Biochemist: The target is the protein component of ribonuclease P from Rhodobacterales, part of the enzyme that trims precursor tRNAs, and the binder is a 71-residue minibinder.

Target sequence: MHEETASSSQAMAPSVEPKTAHAAPLVKLRERSDYLAAAKAKRVSTTGLVLQARKRVETSVPQTRYGITCSKKVGNAVARNRAKRRLRALANRVLPHLGCNGWDYVLIGRAQTTINQPFDMLLENLRFAIKKLHQSEAR

Starting binder: NRILSASELRERMARIREAAARGEDATAAARRLENELLAYEDGGPPPGSERLSEEEIDSMYNAIDKIFGLN

Backbone model:
């Protein structure tokens, strides 16, 4: 008999709540040029990660796209893999609801904190970064 | 609350695969396993227990992503 009731919910997801970004699947960035373009655009640093984001100019594709990078500053290969897994889980939980169609988001791992910070704090970091980044957008 | 052992994580993954094979919606169970894996990686295996290899951990995350429709 396993402990499955701790953080689990019988409800499918609170993310069904109405918002403009319903659950369109995320698309992974595959091209180095897309990563480079995001690196030159808007950025927000948080304790657990850095977020880069760019509105695509050339887009006929409305999807939200994401990428993940972890440099050697994060640590050795094992540490970088762990960081990437945490960032992947983070993107998959937050971007379907807070990400904007037509945008690329790159999550960047940081030394120590991406691996060591509680996952709930990483969630708050990413939510904050997205909101702050879009607040700086001219309207 | 507690960190699951390697064998407990394998059991959870097997149950999820079985449910998916029966056509059941395994999304909630996959989410719970993802949380348990994240906690496992943060806290390490319980004392005296075996450790999941990097390959097994990657395999479990890949299976979870597939259930979420992310690959």
């Amino acid at each position: 008999m396993h402990e499955e009731t701790a953080s689990s919910s019988q409800a499918m997801a609170p993310s069904v709540e109405p918002k403009t970004a319903h659950a369109a699947p995320l698309v992974k960035l595959r091209e180095r040029s897309d990563y480079l373009a995001a690196a030159k655009a808007k950025r927000v640093s948080t304790t657990g990660l850095v977020l880069q984001a760019r509105k695509r100019v050339e887009t006929s594709v409305p999807q939200t796209r994401y990428g993940i990078t972890c440099s050697k500053k994060v640590g050795n290969a094992v540490a970088r893999n762990r960081a990437k897994r945490r960032l992947r889980a983070l993107a998959n939980r937050v971007l379907p609801h807070l990400g904007c169609n037509g945008w690329d988001y790159v999550l960047i791992g940081r030394a120590q904190t991406t691996i060591n910070q509680p996952f709930d704090m990483l969630l708050e970091n990413l939510r904050f970064a997205i909101k702050k980044l879009h607040q700086s957008e001219a309207r | 609350n507690r960190i699951l052992s390697a064998s407990e994580l394998r059991e959870r993954m097997a149950r999820i695969r079985e449910a998916a094979a029966r056509g059941e919606d395994a999304t909630a169970a996959a989410r719970r396993l993802e949380n348990e894996l994240l906690a496992y990686e943060d806290g390490g295996p319980p004392p005296g227990s075996e450790r999941l290899s990097e390959e097994e951990i990657d395999s479990m995350y890949n299976a979870i992503d597939k259930i979420f429709g992310l690959n």

What is the site like?

Structural biologist: It is mostly helical and positively charged, with the target's R82, R85, R86, R88 and R93 among V78, N81, A89, A91, N92 and F119. Nearby are Y66 on a strand and L26, K28 and R30 in a loop. The structures and binding outcomes here are all computed, not measured.

Biochemist: Each mutant is compared with the parent sequence, the best binder design so far. What does L38V do in helix 2?

Structural biologist: It is predicted to bind worse. The leucine nestles against target R86, A89 and F119, and with valine the model finds no reliable complex. The shorter side chain may not reach that patch.

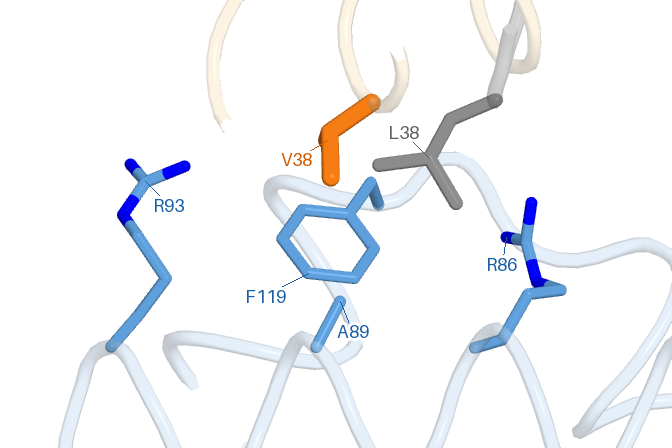
L38V beside target R86, A89 and F119, with the old side chain gray, the new one orange and target residues blue. Each close-up shows one of several predicted models, with close polar atoms joined by dashes; the text counts only contacts that most of the models share.

Biochemist: And D25N in a loop, with D42Y in helix 2?

Structural biologist: That mutant is a poorer predicted binder, with no dependable pose. D25 only grazes target M12, while D42 forms a salt bridge with target R86. Losing that bridge is the likelier cause, though the mutations are not separated.

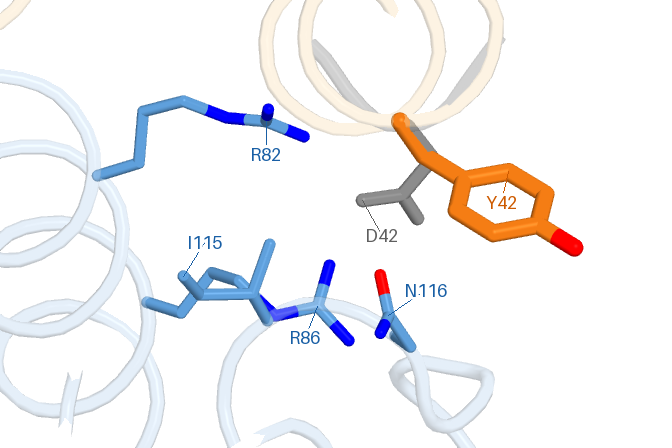
D42Y overlaid on the parent's pose, near target R82 and R86.

Biochemist: What about N71D, at the C-terminus?

Structural biologist: It is predicted to be neutral, so the parent stays. N71 brushes target K28, and the aspartate finds no lasting partner, which may be why its charge adds nothing. Binder E41 also loses a backbone hydrogen bond to target R82, at no evident cost.

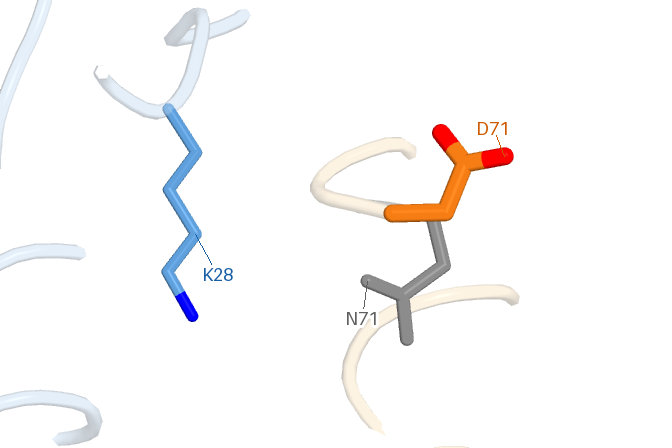
N71D near target K28.

Biochemist: What happens with E41M in helix 2?

Structural biologist: By the model, it is less likely to bind. Besides that backbone bond, E41 makes a salt bridge with target R85. Methionine has the length but no charge, which could explain why this mutant cannot be placed with confidence.

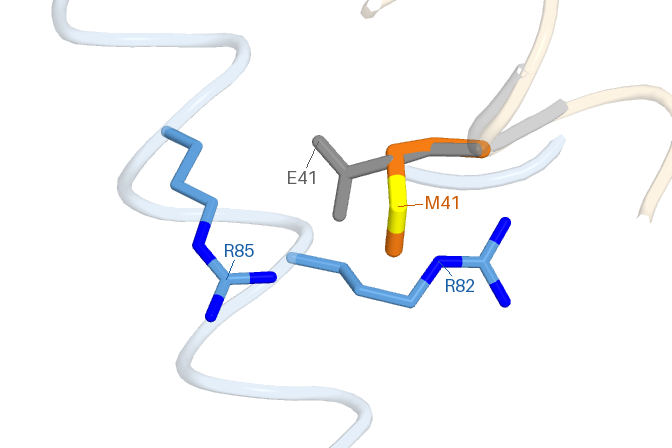
E41M overlaid on the parent's pose, near target R82 and R85.

Biochemist: How about E8R in helix 1, together with L38Q?

Structural biologist: The pair is predicted to be deleterious, and the pose becomes uncertain. E8 has no regular target contact, whereas L38Q puts a polar amide against target A89 and F119. I suspect the glutamine, but added positive charge could also hurt.

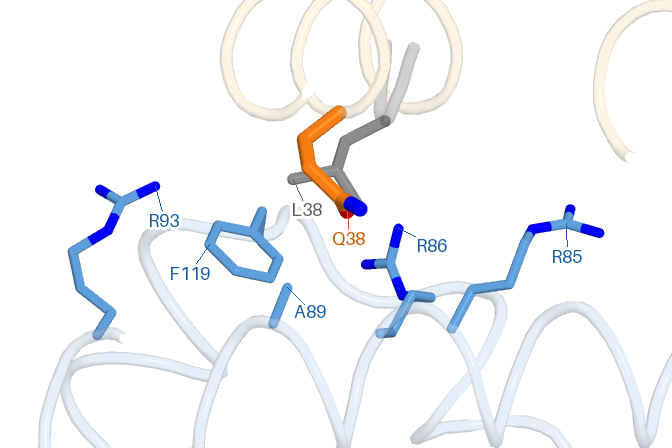
L38Q beside target R86, A89 and F119.

Biochemist: And R31Y in helix 2, with N71H?

Structural biologist: Predicted binding is worse. R31 sits close to the like charge of target R93, so replacing it might seem helpful, and N71 hardly engages the target. Yet no convincing complex emerges, and the old contacts don't explain why.

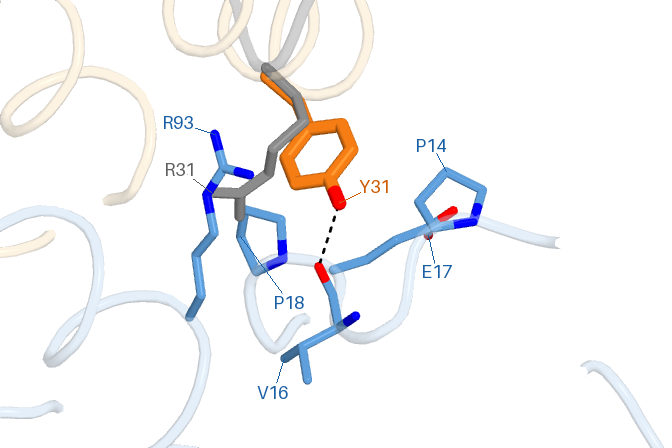
R31Y with target R93, E17 and P18.

Biochemist: What comes of E11I in helix 1 with D42N?

Structural biologist: This mutant is predicted to bind worse and has no trustworthy pose. E11 makes no consistent target contact. Asparagine keeps the shape of D42 but drops the charge that pairs with target R86. Both replacements at 42 suggest the acid matters, though each comes with another mutation.

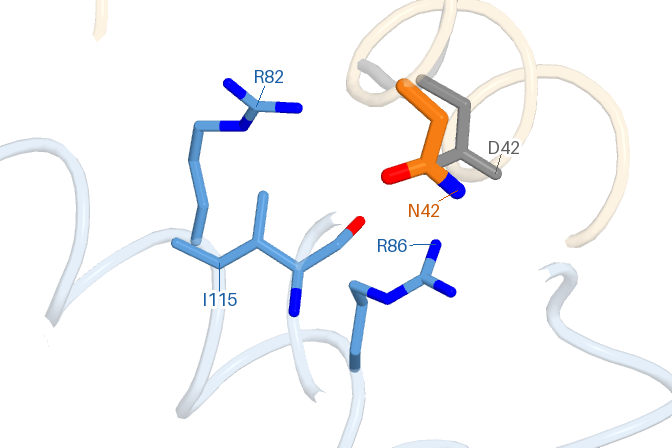
D42N overlaid on the parent's pose, near target R82 and R86.

Biochemist: In helix 3, what does E54V do?

Structural biologist: It makes a poorer predicted binder, without a settled pose. E54 lies against target V78 and forms a salt bridge with R85. Valine might suit V78, but apparently cannot make up for the lost charge pair.

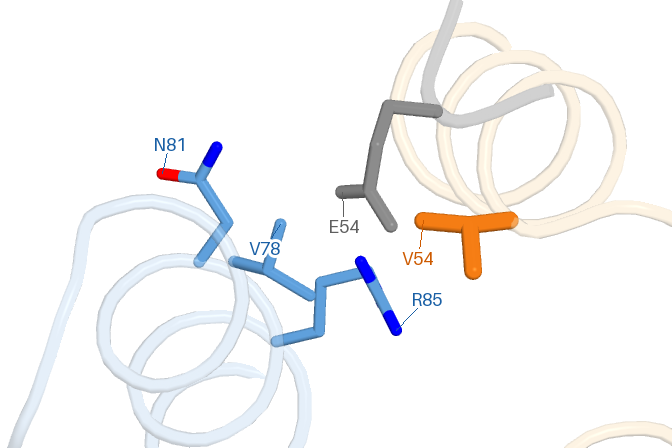
E54V near target V78, N81 and R85.

Biochemist: And E34Q, in helix 2?

Structural biologist: That mutant is predicted to bind far better and becomes the parent sequence. Glutamine keeps the contact with target A89 and trades a salt bridge with R93 for a hydrogen bond, while binder E41 loses its backbone bond to target R82. A neutral amide may be easier to bury beside A89, but the contacts don't account for so large a gain.

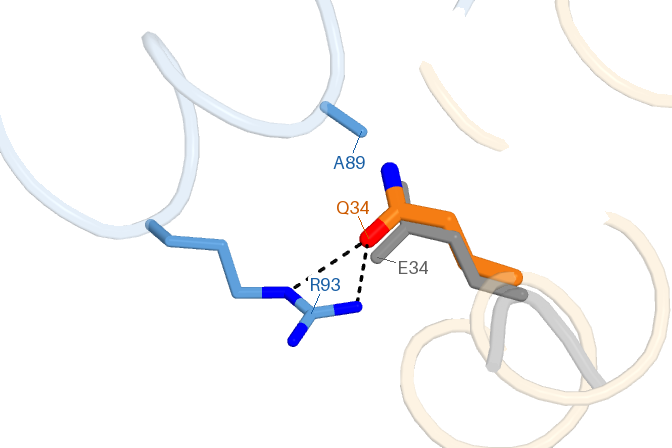
E34Q beside target A89 and R93.

Biochemist: With Q34 in place, how does L38F fare?

Structural biologist: It is predicted to be strongly deleterious. Leucine here rests against target R86 and F119, and phenylalanine yields no credible complex. Given the valine result, the spot seems to select for shape as well as hydrophobicity.

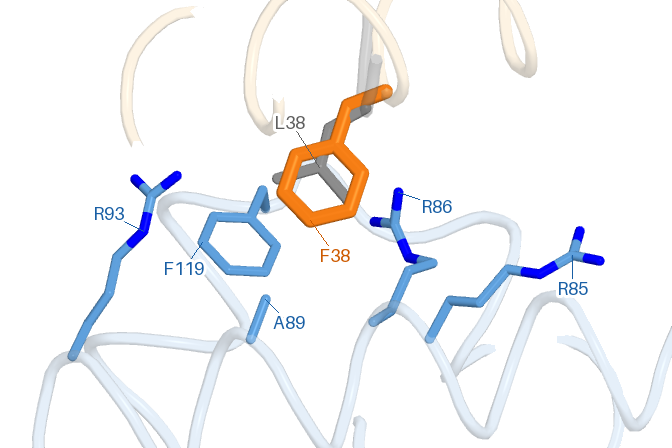
L38F beside target R86, A89 and F119.

Biochemist: What about L70M in the C-terminal loop?

Structural biologist: It is a better predicted binder and is carried forward. Methionine keeps leucine's contacts with target L26 and N92 and also reaches Y66, while binder N71 gains a backbone-to-backbone hydrogen bond with target L26. The longer, flexible side chain probably helps seat the tail.

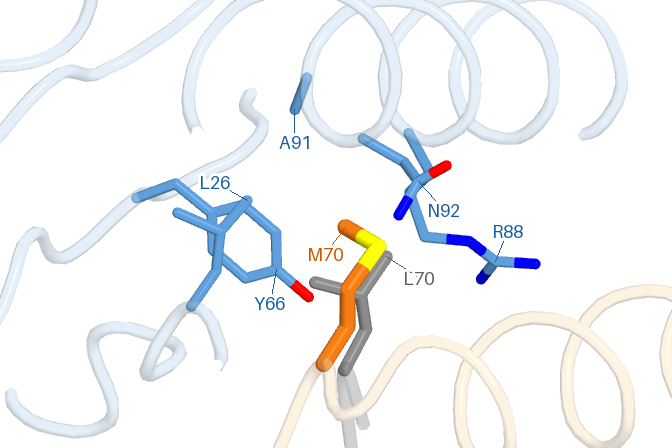
L70M among target L26, Y66 and N92.

Biochemist: What does E41M do in this parent, with Q34 and M70?

Structural biologist: It is predicted to bind much worse. The glutamate lies along target R85 and pairs with its charge, and methionine again leaves the pose unresolved. Nonpolar contact alone does not seem to be enough.

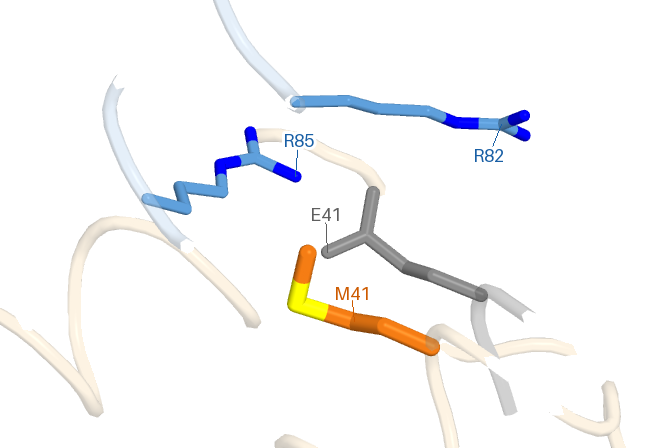
E41M near target R82 and R85.

Biochemist: And R31E with L38N?

Structural biologist: By the model, that mutant is far less likely to bind, and its placement is unreliable. Glutamate could complement target R93, but R31 now leans on that residue and hydrogen-bonds to target N92. Asparagine also replaces the leucine touching target A89 and F119. Either mutation could be responsible.

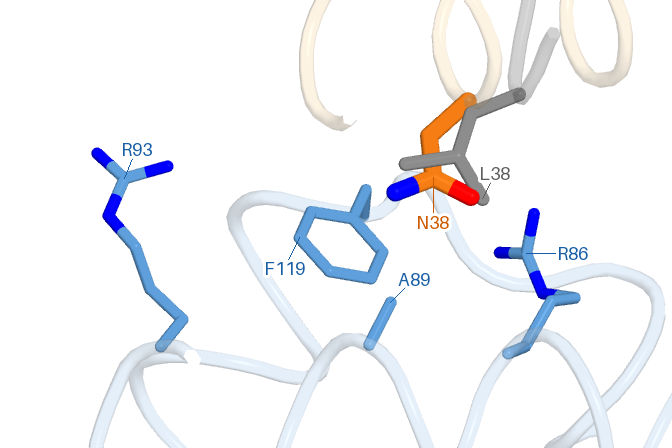
L38N beside target R86, A89 and F119.

Biochemist: How does Y61R in helix 3 turn out?

Structural biologist: It is a much poorer predicted binder, with no well-defined complex. The tyrosine ring lies against target R85. Arginine removes that aromatic surface and brings positive charge near target R85 and R88, where it is probably repelled.

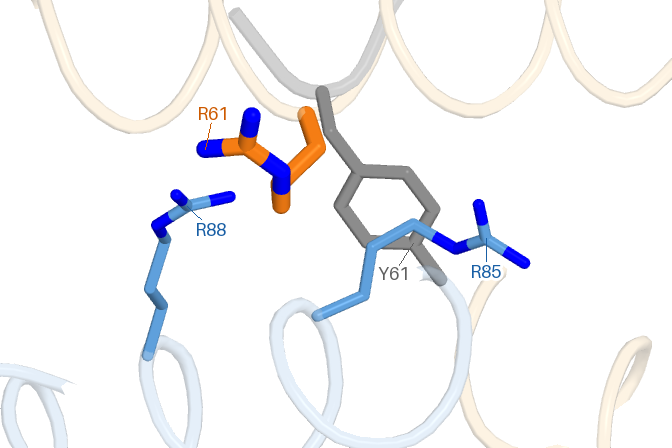
Y61R near target R85 and R88.

Biochemist: What about F68L, further along that helix?

Structural biologist: Predicted binding is far worse, although leucine still touches target N92. Binder N62 loses its hydrogen bond to target R88, while binder E54 and M70 gain contacts with target V78 and R88, respectively. These shifts don't clearly explain the drop; perhaps the larger ring supports the end of the helix.

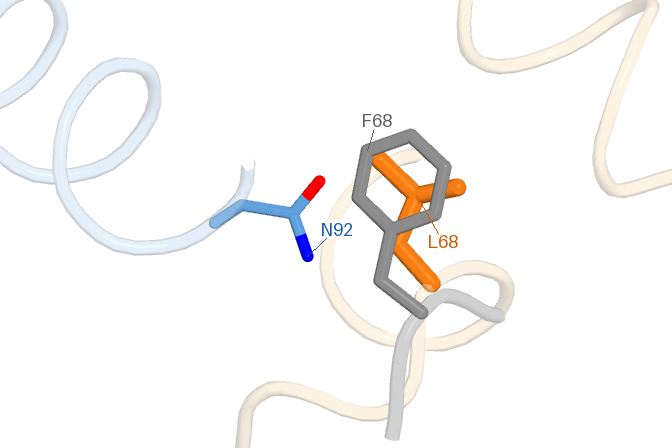
F68L beside target N92.

Biochemist: And L38Q on its own?

Structural biologist: It is predicted to be highly deleterious, with no reliable pose. Here the effect belongs to glutamine alone, which presumably cannot replace leucine's nonpolar fit against target A89 and F119.

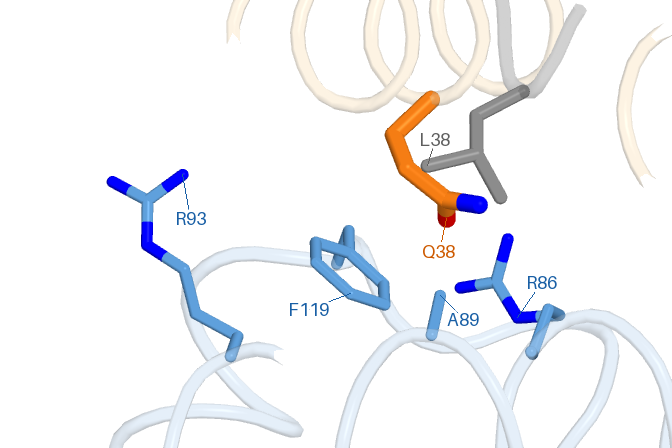
L38Q near target R86, A89 and F119.

Biochemist: What do D58Y and N62E do together in helix 3?

Structural biologist: The mutant is predicted to bind much worse, and the model cannot settle on a complex. D58 has a salt bridge with target R85, and N62 a hydrogen bond to target R88. Glutamate looks compatible with R88, so the bulky tyrosine may be the trouble, but neither is tested alone.

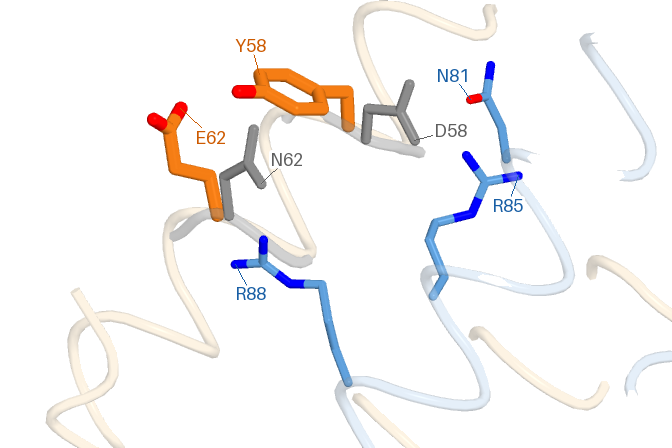
D58Y and N62E near target N81, R85 and R88.

Biochemist: How about G69W in the C-terminal loop?

Structural biologist: It is a far poorer predicted binder. Glycine only skims target P25 and L26, whereas tryptophan presses against L26, N92 and P96 and hydrogen-bonds to N92. But binder M70 loses target L26 and Y66, and binder R31 loses its bond to target N92. The ring seems to gain its contacts by displacing more useful ones.

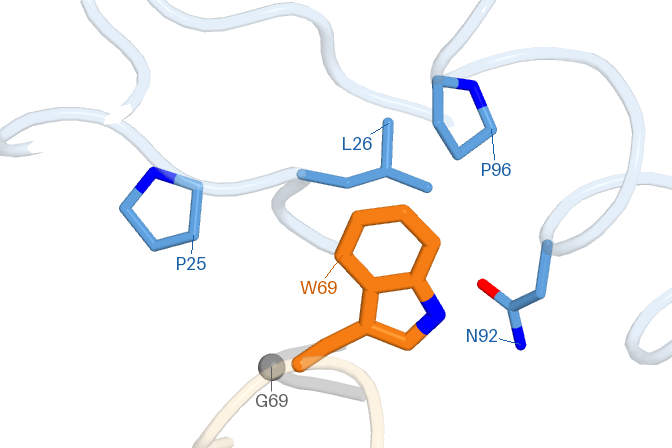
G69W among target P25, L26, N92 and P96.

Biochemist: And D58Q with N71D?

Structural biologist: Together they are predicted to be beneficial, and both are kept. Q58 replaces the salt bridge to target R85 with a hydrogen bond and close packing. D71 gives up the backbone bond to target L26 for a salt bridge with R88. Binder E41 and M70 gain backbone hydrogen bonds to target R82 and Y66, respectively, while E41 loses its packing against target R85 and binder N62 its bond to target R88. N71D alone is neutral in the starting binder, but this parent differs, so neither mutation can take the credit.

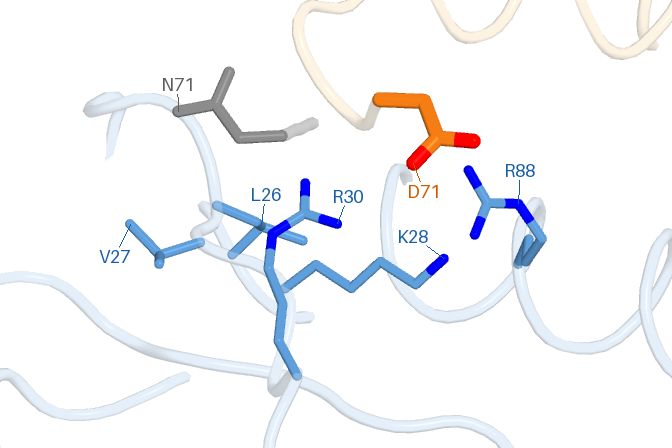
N71D with target L26, K28 and R88.

Biochemist: Which design is best overall?

Structural biologist: That one, carrying E34Q, D58Q, L70M and N71D. It is predicted to bind far better than the start, and its modelled interface is confident.

Final binder: NRILSASELRERMARIREAAARGEDATAAARRLQNELLAYEDGGPPPGSERLSEEEIQSMYNAIDKIFGMD

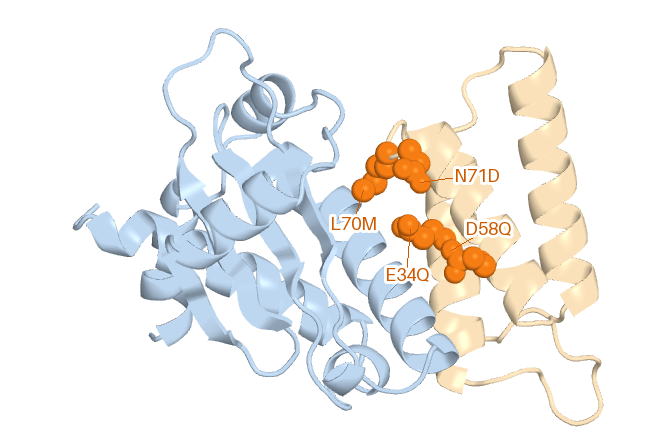
The final complex, with the target pale blue, the binder pale orange and side chains that differ from the start as orange spheres.

Biochemist: So what does this target want from a binder?

Structural biologist: The predictions favor a close nonpolar fit amid partners for the target's arginines. Binder position 38 is best as leucine, against target R86 and F119. Acids at 41 and 54 and tyrosine at 61 engage target R85, and the acid at 42 pairs with target R82 and R86, though it is never changed alone. Binder D65 and D71 pair with target R88, and N35 and I57 contact target R93 and R85, but D65, N35 and I57 are untested.

Not every salt bridge is needed: glutamine is favored at 34, beside target A89, and accepted at 58 alongside D71. Near target N92 and Y66, the predictions prefer phenylalanine at 68 and methionine at 70. They argue against smaller, bulkier or polar residues at 38, nonpolar replacements for E41 or E54, positive charge at 61, and a large ring at 69.